User: The target is a polymerase nucleotidyl transferase domain-containing protein from Bacteroidota, possibly just one domain of it.

Target sequence: MESLISNHLPEIKNLFKKYDVKEAYLFGSAARNDLKEDSDIDFLINFSNKSDFESYGNNYFDLLYALQDLLKRNVDLLAEETLSNPYLIESINQSKIQLI

Starting nanobody: QLQLQESGPGLVKPSETLSLTCTVSGGSINNYYVAWGWIRQPPGKGLEWIGHILVSERTRYNPSLENRVTISVDTSKNQFSLKLSSVTAADTAVYYCARGEAGTSLGHRLGFDYRGQGTLVTVSS

Folding the sequences together gives this model.
């Protein structure tokens, strides 16, 4: 796990809690310690309540921008239920590190 | 098939308000998983994010523009709009309305997976 993530881990966990994230994982280059200057930070998340779609939409976009502001980098924020590509799922599973 | 079409005046005088409407067809704007947004491209420059609105009416604006920007949504007309006040020549750009869906990777701060064809707005006396 890149030091950028581990140094901010308390704040990242607080953001996930604030926006009702039940589970979150780091994956991709930041999880593999292979982060480049222009690499995005990749998170996989599960929200606690997906049936409250108004809160879901508000929380997703607020969390996305809050993570980008905190980390000073572009963030890929994936909700697990939107994944359908089995090759992408396998790639994520190979690198993912649970954060909460 | 979802389509987004910008409409509004192509010429706006300095100090006035730029006003654009985006009409959504081939699908409903009333979707809580979607952000409806505006981006622009000044001549010879890159894309600039202006802001977005959710159908809950929650908004987020580019900090450099937020004092002058209002985005609104009208679900009954299947439309959303941009107002940019106190324009100058620096606001001359191609303006695009756009859509982004929550939960999917878009890879960038813009967060949009689809946009309209764009409309040129010129700010000139």
């Amino acid at each position: 796990m890149e030091s950028l993530i581990s140094n901010h881990l308390p704040e990242i966990k607080n953001l996930f809690k604030k926006y009702d994230v039940k589970e979150a994982y780091l994956f991709g280059s930041a999880a593999r310690n292979d982060l480049k200057e222009d690499s995005d930070i990749d998170f996989l998340i599960n929200f606690s309540n997906k049936s409250d779609f108004e809160s879901y939409g508000n929380n997703y976009f607020d969390l996305l921008y809050a993570l980008q502001d905190l980390l000073k980098r572009n963030v890929d924020l994936l909700a697990e239920e939107t994944l359908s590509n089995p090759y992408l799922i396998e790639s994520i599973n190979q690198s993912k590190i649970q954060l909460i | 098939q979802l389509q987004l079409q910008e409409s509004g005046p192509g010429l706006v005088k300095p100090s006035e308000t730029l006003s654009l409407t985006c009409t959504v067809s081939g699908g409903s704007i009333n979707n809580y998983y979607v952000a409806w947004g505006w981006i622009r491209q000044p001549p010879g420059k890159g894309l600039e994010w202006i802001g977005h609105i959710l159908v809950s009416e929650r908004t987020r604006y580019n900090p450099s523009l937020e004092n002058r920007v209002t985005i609104s949504v009208d679900t009954s007309k299947n439309q959303f709009s941009l107002k940019l006040s106190s324009v100058t020549a620096a606001d001359t750009a191609v303006y695009y309305c756009a859509r982004g869906e929550a939960g999917t990777s878009l890879g960038h701060r813009l967060g949009f997976d689809y946009r309209g064809q764009g409309t040129l707005v010129t700010v000139s006396s």

What site does the nanobody cover?

Model: It covers a helical face bearing target Phe53, Tyr56, Tyr60, Phe61 and Tyr65, with acidic Glu54 and Asp62 among them. CDR1 and CDR2 lie along this face, while CDR3 also reaches the target strand from Val75 to Ala79. Numbering is sequential along each chain and follows no antibody scheme. Every structure and binding verdict here comes from computation rather than experiment.

User: The first step is Y33L with G100E. Binder Tyr33 rests against target Phe53 and Tyr56, and Gly100 grazes target Phe61. What happens?

Model: Predicted affinity is higher, so this becomes the incumbent, the best design so far and the basis for the next step. Leu33 keeps the same aromatic partners and Glu100 leans on target Phe61, though binder Gly107 loses its backbone hydrogen bond to target Asp76. Covering that ring may help, but neither substitution is tested alone.

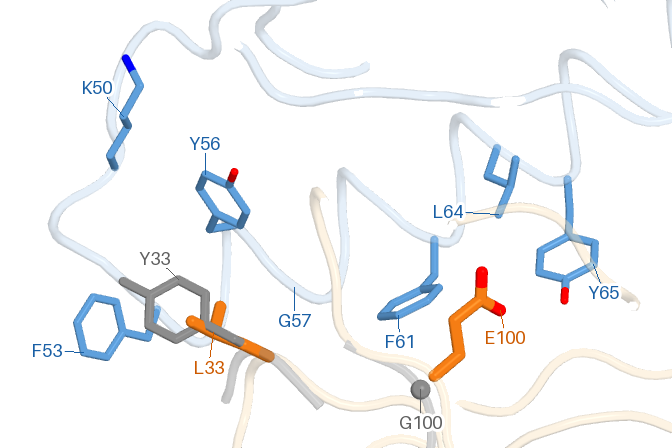
Y33L and G100E near target Phe53, Tyr56 and Phe61, with old side chains gray, new ones orange and target residues blue. These views use one predicted model apiece and draw its polar contacts as dashes; the text follows the consensus of the predictions, so the two can differ.

User: What about S56E with R60H in CDR2? Ser56 touches target Glu54 and hydrogen-bonds to target Asn58, while Arg60 lies against target Tyr65.

Model: The pair is predicted to be very harmful and is dropped. His60 gains a hydrogen bond to target Asp62, but Glu56 puts a negative charge beside target Glu54, making repulsion a plausible cause.

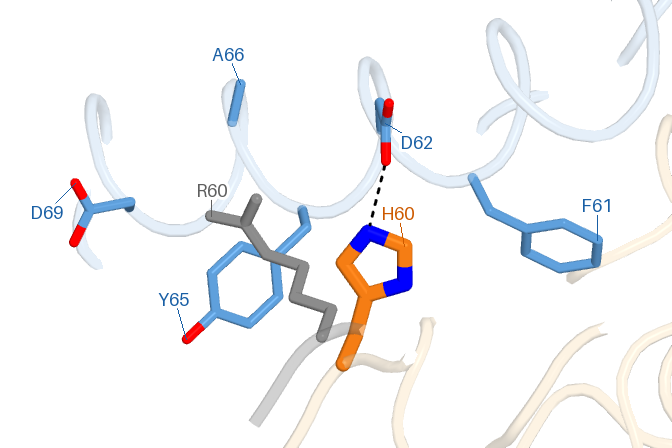
R60H beside target Phe61, Asp62 and Tyr65.

User: And L54Y with R60L? Binder Leu54 sits against target Asn58 and Phe61, and Arg60 against target Tyr65.

Model: By the model, this variant is far less likely to bind. It has no reliable placement on the target, so contacts cannot explain the result.

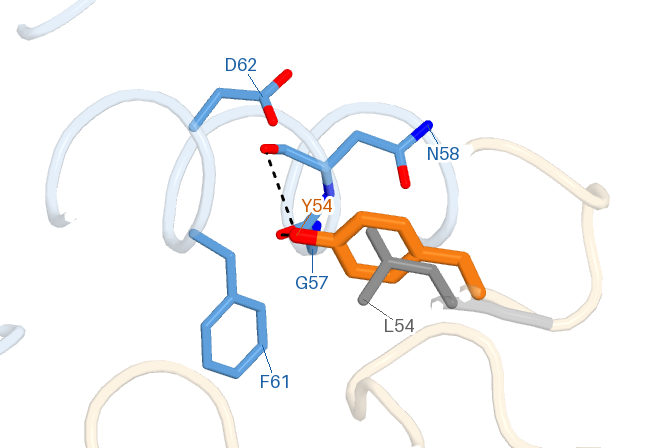
L54Y with target Asn58, Phe61 and Asp62.

User: Suppose those same residues, with the same contacts, get L54V and R60I instead?

Model: Predicted affinity is again much lower, and the binding geometry is uncertain. Both new side chains branch close to the backbone and may fit poorly, but either could be responsible.

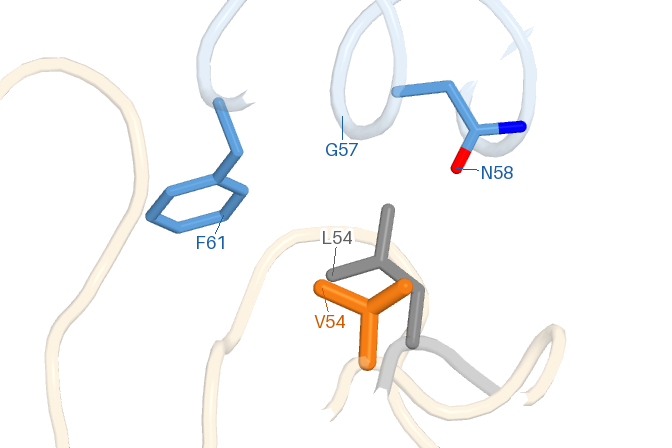
L54V with target Gly57, Asn58 and Phe61.

User: What does R60H do alone, replacing the arginine on target Tyr65?

Model: It is predicted to be very helpful and joins the incumbent. His60 touches target Phe61 and Tyr65 and hydrogen-bonds to target Asp62, against which binder Arg58 now also settles. A compact polar ring seems to suit this aromatic and acidic patch. The result also points to S56E as the harmful half of the earlier pair.

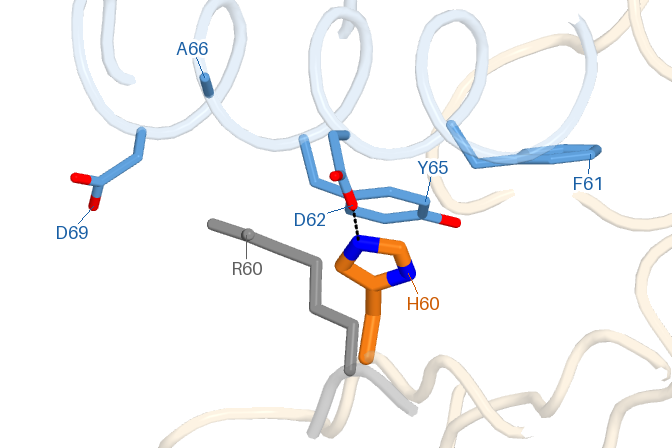
R60H among target Phe61, Asp62, Tyr65 and Asp69.

User: Next is A35S with S56R. Ala35 contacts target Phe61, and Ser56 meets target Glu54 and Asn58.

Model: Predicted affinity is far lower. Ser35 still touches the ring, and Arg56 forms a salt bridge with target Glu54. However, the hydrogen bond to target Asn58 disappears, and binder Ser105 loses its hold on target Tyr60. Those losses, or a polar group against the ring, may outweigh the charge pairing.

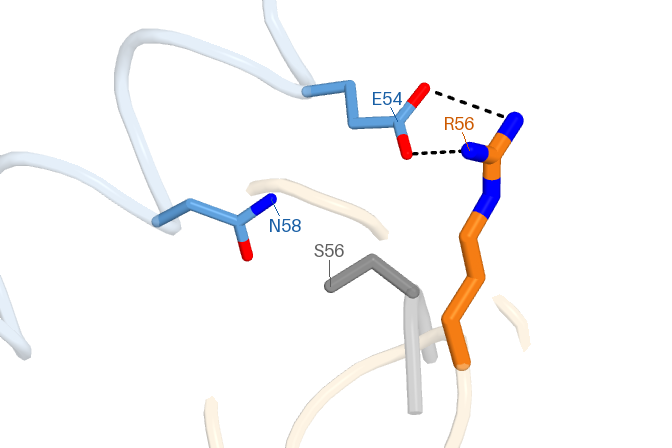
S56R next to target Glu54 and Asn58.

User: How about H108S in CDR3, where the histidine hydrogen-bonds to target Asn74?

Model: It is predicted to be harmless, but with no clear gain the incumbent stays. Ser108 only brushes target Leu64, and binder Ser105 again leaves target Tyr60. Neither lost interaction appears essential in this design.

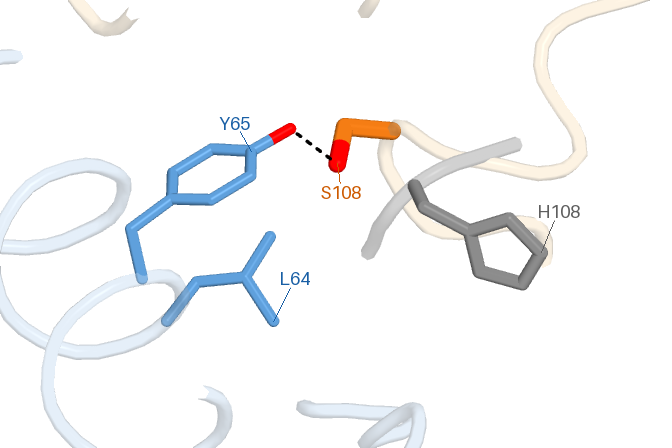
H108S near target Leu64 and Tyr65, with the old binder laid onto the new pose.

User: And H60Y together with H108S? His60 contacts target Phe61, Asp62 and Tyr65, and His108 has its bond to target Asn74.

Model: The model makes this pair less likely to bind. Binder Tyr60 keeps the histidine's partners, Ser108 has no lasting contact, and binder Glu100 comes off target Phe61. Since H108S alone is neutral, the bulkier tyrosine is the likelier cause.

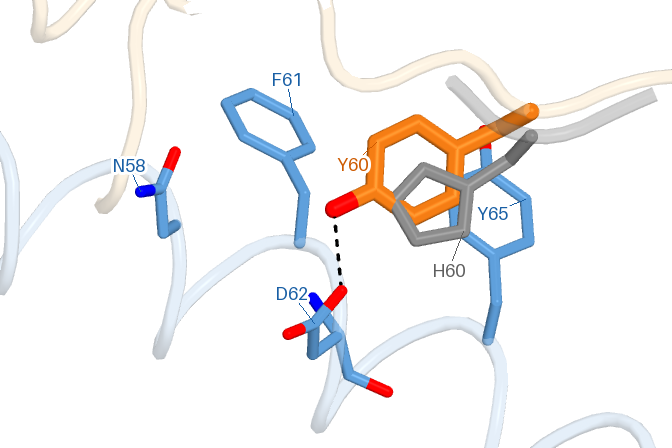
H60Y against target Phe61, Asp62 and Tyr65.

User: What follows from L33F with L54R? Leu33 touches target Phe53 and Tyr56, and Leu54 touches target Asn58 and Phe61.

Model: Predicted affinity falls sharply. Phe33 keeps the same neighbors. Arg54 hydrogen-bonds to target Asn58 and forms a salt bridge with target Asp62, but binder His60 loses both its bond to that aspartate and its contact with target Phe61. The arginine may compete with the histidine, although L33F could contribute.

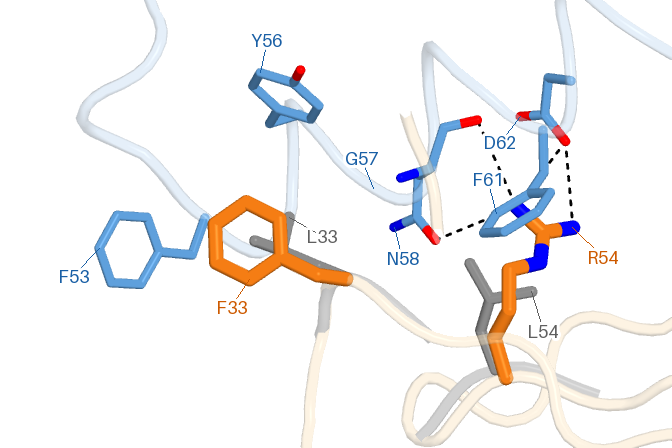
L54R and L33F along target Phe53, Tyr56, Asn58, Phe61 and Asp62.

User: Now take R58L with S105R. Arg58 touches target Asn58 and forms a salt bridge with target Asp62. Ser105 rests on target Tyr60 and bonds to it through its own backbone.

Model: This step is predicted to be helpful, and both substitutions carry forward. Leu58 keeps the same neighbors without the salt bridge. Arg105 retains the backbone bond, lies along target Leu64, hydrogen-bonds to target Tyr65 and pairs backbone to backbone with target Leu77. Binder Leu54 and Leu106 also gain contacts with target Gly57 and Leu88, respectively. Arginine's reach may tie CDR3 to both helix and strand, though this step cannot divide the credit.

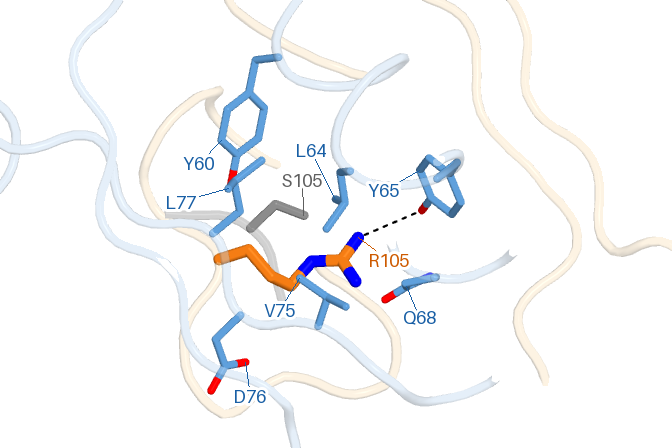
S105R among target Tyr60, Leu64, Tyr65 and Leu77.

User: What about G103I? The glycine's backbone hydrogen-bonds to target Thr82 and to the backbone of target Ala79.

Model: Binding is far less likely, by the model. Ile103 touches target Thr82, but those hydrogen bonds vanish, and binder Ala102 and Thr104 lose contact with target Tyr56 and Thr82, respectively. A bulky side chain probably keeps the loop from lying close to the strand.

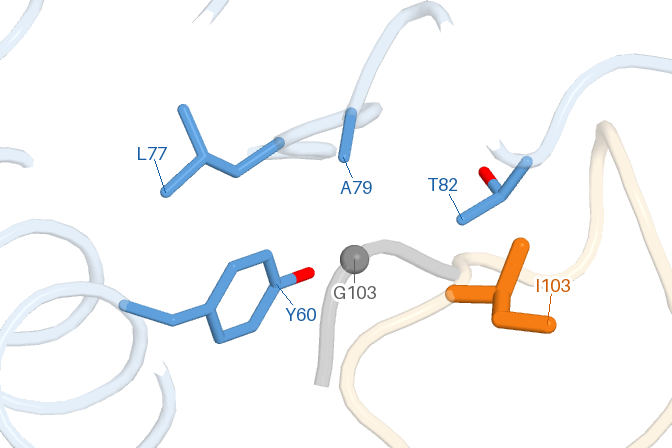
G103I near target Tyr60, Ala79 and Thr82.

User: How does L58R with H60Y fare? Leu58 touches target Asn58 and Asp62, and His60 meets target Phe61, Asp62 and Tyr65.

Model: Predicted affinity is lower. The salt bridge to target Asp62 returns and the tyrosine keeps the histidine's partners, while binder Leu54 shifts from target Gly57 to Asn58. These contacts offer no clear explanation, though H60Y again accompanies a decline.

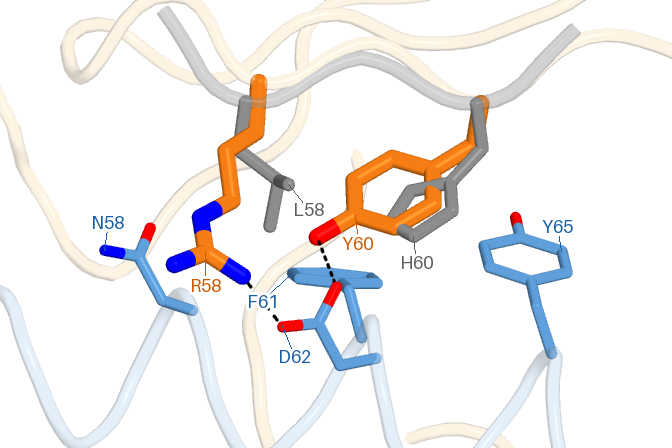
H60Y and L58R with target Asn58, Phe61, Asp62 and Tyr65.

User: And H60Y with R105S? His60 has those same contacts, and Arg105 spans target Tyr60, Leu64, Tyr65 and Leu77.

Model: Together they are predicted to be very harmful. The tyrosine keeps its position's partners, but Ser105 makes no stable contact. The drop exceeds that of the other H60Y pairs, suggesting that losing Arg105 is costly.

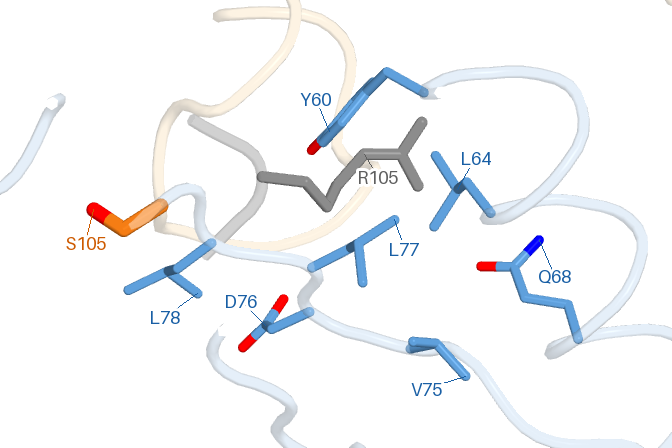
R105S near target Tyr60, Leu64 and Leu77.

User: Consider L54D with R109F. Leu54 lies against target Gly57 and Phe61, while Arg109 has no regular partner on the target.

Model: Predicted affinity is much lower, and no dependable arrangement of the complex emerges. Burying a carboxylate against an aromatic ring is plausibly expensive, but R109F may share the blame.

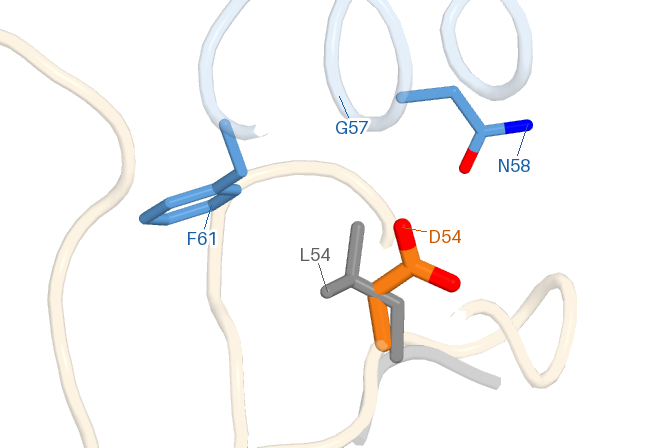
L54D near target Gly57, Asn58 and Phe61, with the variant laid onto the earlier design's pose.

User: What of V34W with R105E? Val34 makes no consistent target contact, and Arg105 engages target Tyr60, Leu64, Tyr65 and Leu77.

Model: The model rates this far less likely to bind and cannot place it with confidence. Glutamate may fail to replace arginine's interactions, or tryptophan may distort CDR1. Both ideas are conjecture.

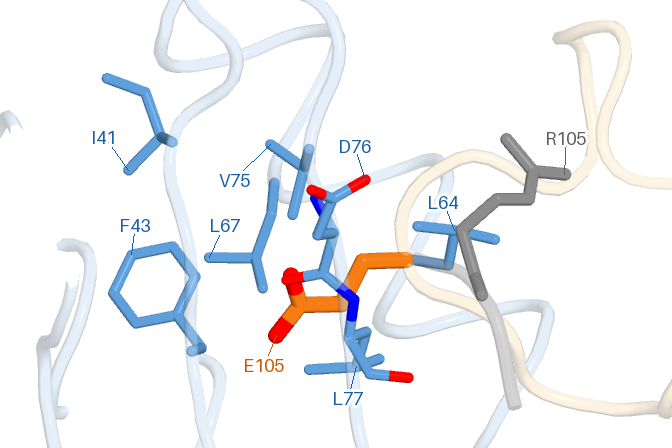
R105E near target Leu64, Asp76 and Leu77, with the variant superimposed on the earlier design's pose.

User: And R109N alone, at a position with no lasting target contact?

Model: Predicted affinity is about the same, and the incumbent is kept. Asn109 finds no regular partner either, which probably explains the tolerance.

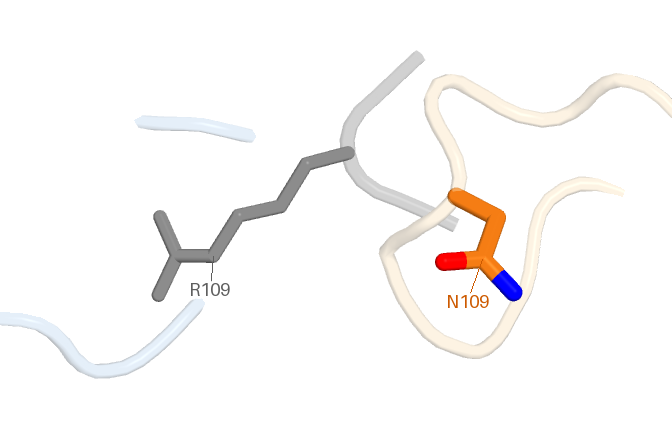
R109N with the old binder laid onto the new pose and no target residue close enough to draw.

User: What does E100V do, where the glutamate leans on target Phe61?

Model: It is predicted to be harmful. Val100 still touches the ring, but binder Arg105 loses its hydrogen bonds to target Tyr60 and Tyr65, and binder Thr104 leaves target Thr82. Glutamate may therefore help maintain the shape of CDR3.

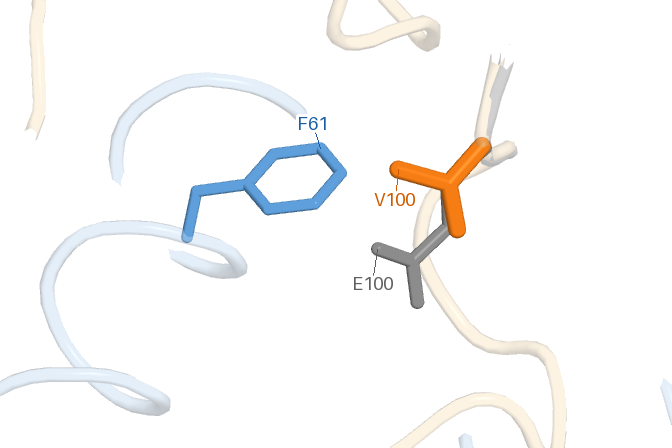
E100V beside target Phe61.

User: How about A35Y? That alanine also sits against target Phe61.

Model: Predicted affinity is far lower, with no trustworthy pose to inspect. A space that fits a methyl group may be too tight for a tyrosine ring.

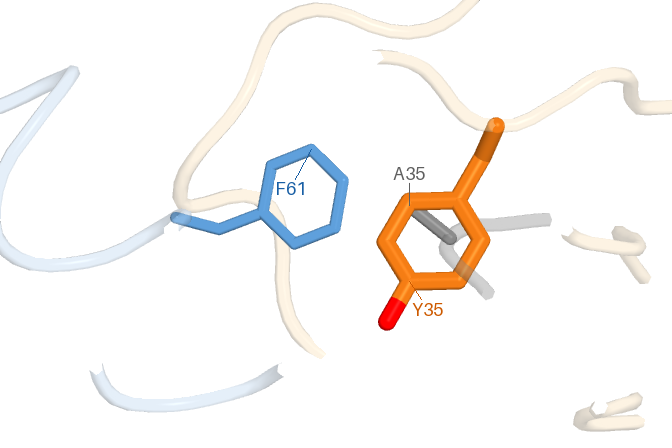
A35Y beside target Phe61.

User: And R105I, replacing the arginine that contacts target Tyr60, Leu64, Tyr65 and Leu77?

Model: This substitution is predicted to be very harmful. Ile105 merely skims target Tyr60, Leu77 and Leu78, with none of the hydrogen bonds. Made alone, the change supports an important role for Arg105, probably through its length and polar tip.

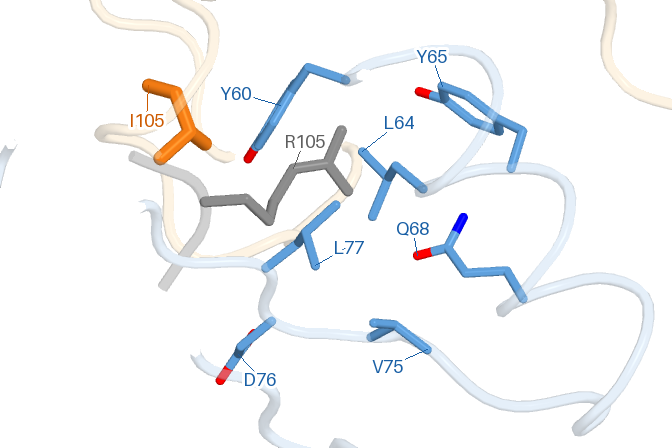
R105I among target Tyr60, Leu64, Tyr65 and Leu77.

User: Which design is best overall?

Model: It is the incumbent carrying Y33L, R58L, R60H, G100E and S105R. Its predicted affinity is far higher than the starting design's, and its interface is modelled with confidence.

Final sequence: QLQLQESGPGLVKPSETLSLTCTVSGGSINNYLVAWGWIRQPPGKGLEWIGHILVSELTHYNPSLENRVTISVDTSKNQFSLKLSSVTAADTAVYYCAREEAGTRLGHRLGFDYRGQGTLVTVSS

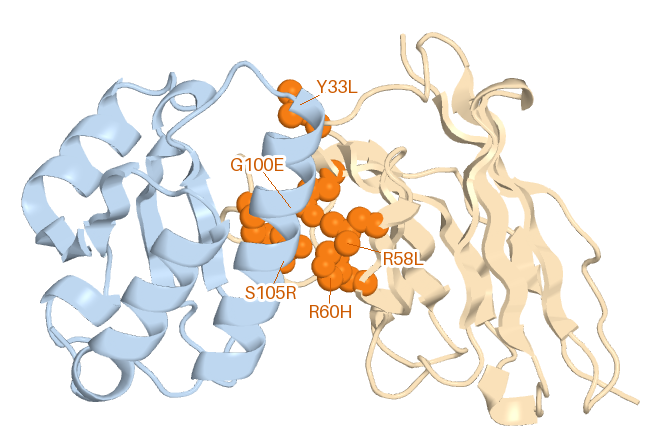
The whole final complex, with the target pale blue, the binder pale orange and side chains that differ from the start as orange spheres.

User: So what does this target want from a binder?

Model: The predictions favor a close fit around target Phe61, supplied by binder Ala35, His52, Leu54, His60, Glu100 and Ala102. Histidine at binder position 60 has the clearest support, meeting aromatic rings while bonding to target Asp62. Nearby, binder Leu33 covers target Phe53 and Tyr56, small polar Ser56 bonds to target Asn58, and Leu58 serves without a salt bridge.

In CDR3, they favor glycine at 103 for backbone pairing with the target strand, arginine at 105 to span helix and strand, and glutamate over valine at 100. Binder positions 108 and 109 tolerate the small polar replacements tried.

The predictions argue against bulk at binder positions 35 and 103, a negative charge at 56, and isoleucine at 105. Replacing Leu54, or putting arginine at 56, tyrosine at 60, or serine or glutamate at 105, also looks unfavorable, though that evidence comes from paired substitutions. A new salt bridge is no assurance of higher predicted affinity, especially when existing contacts give way to it.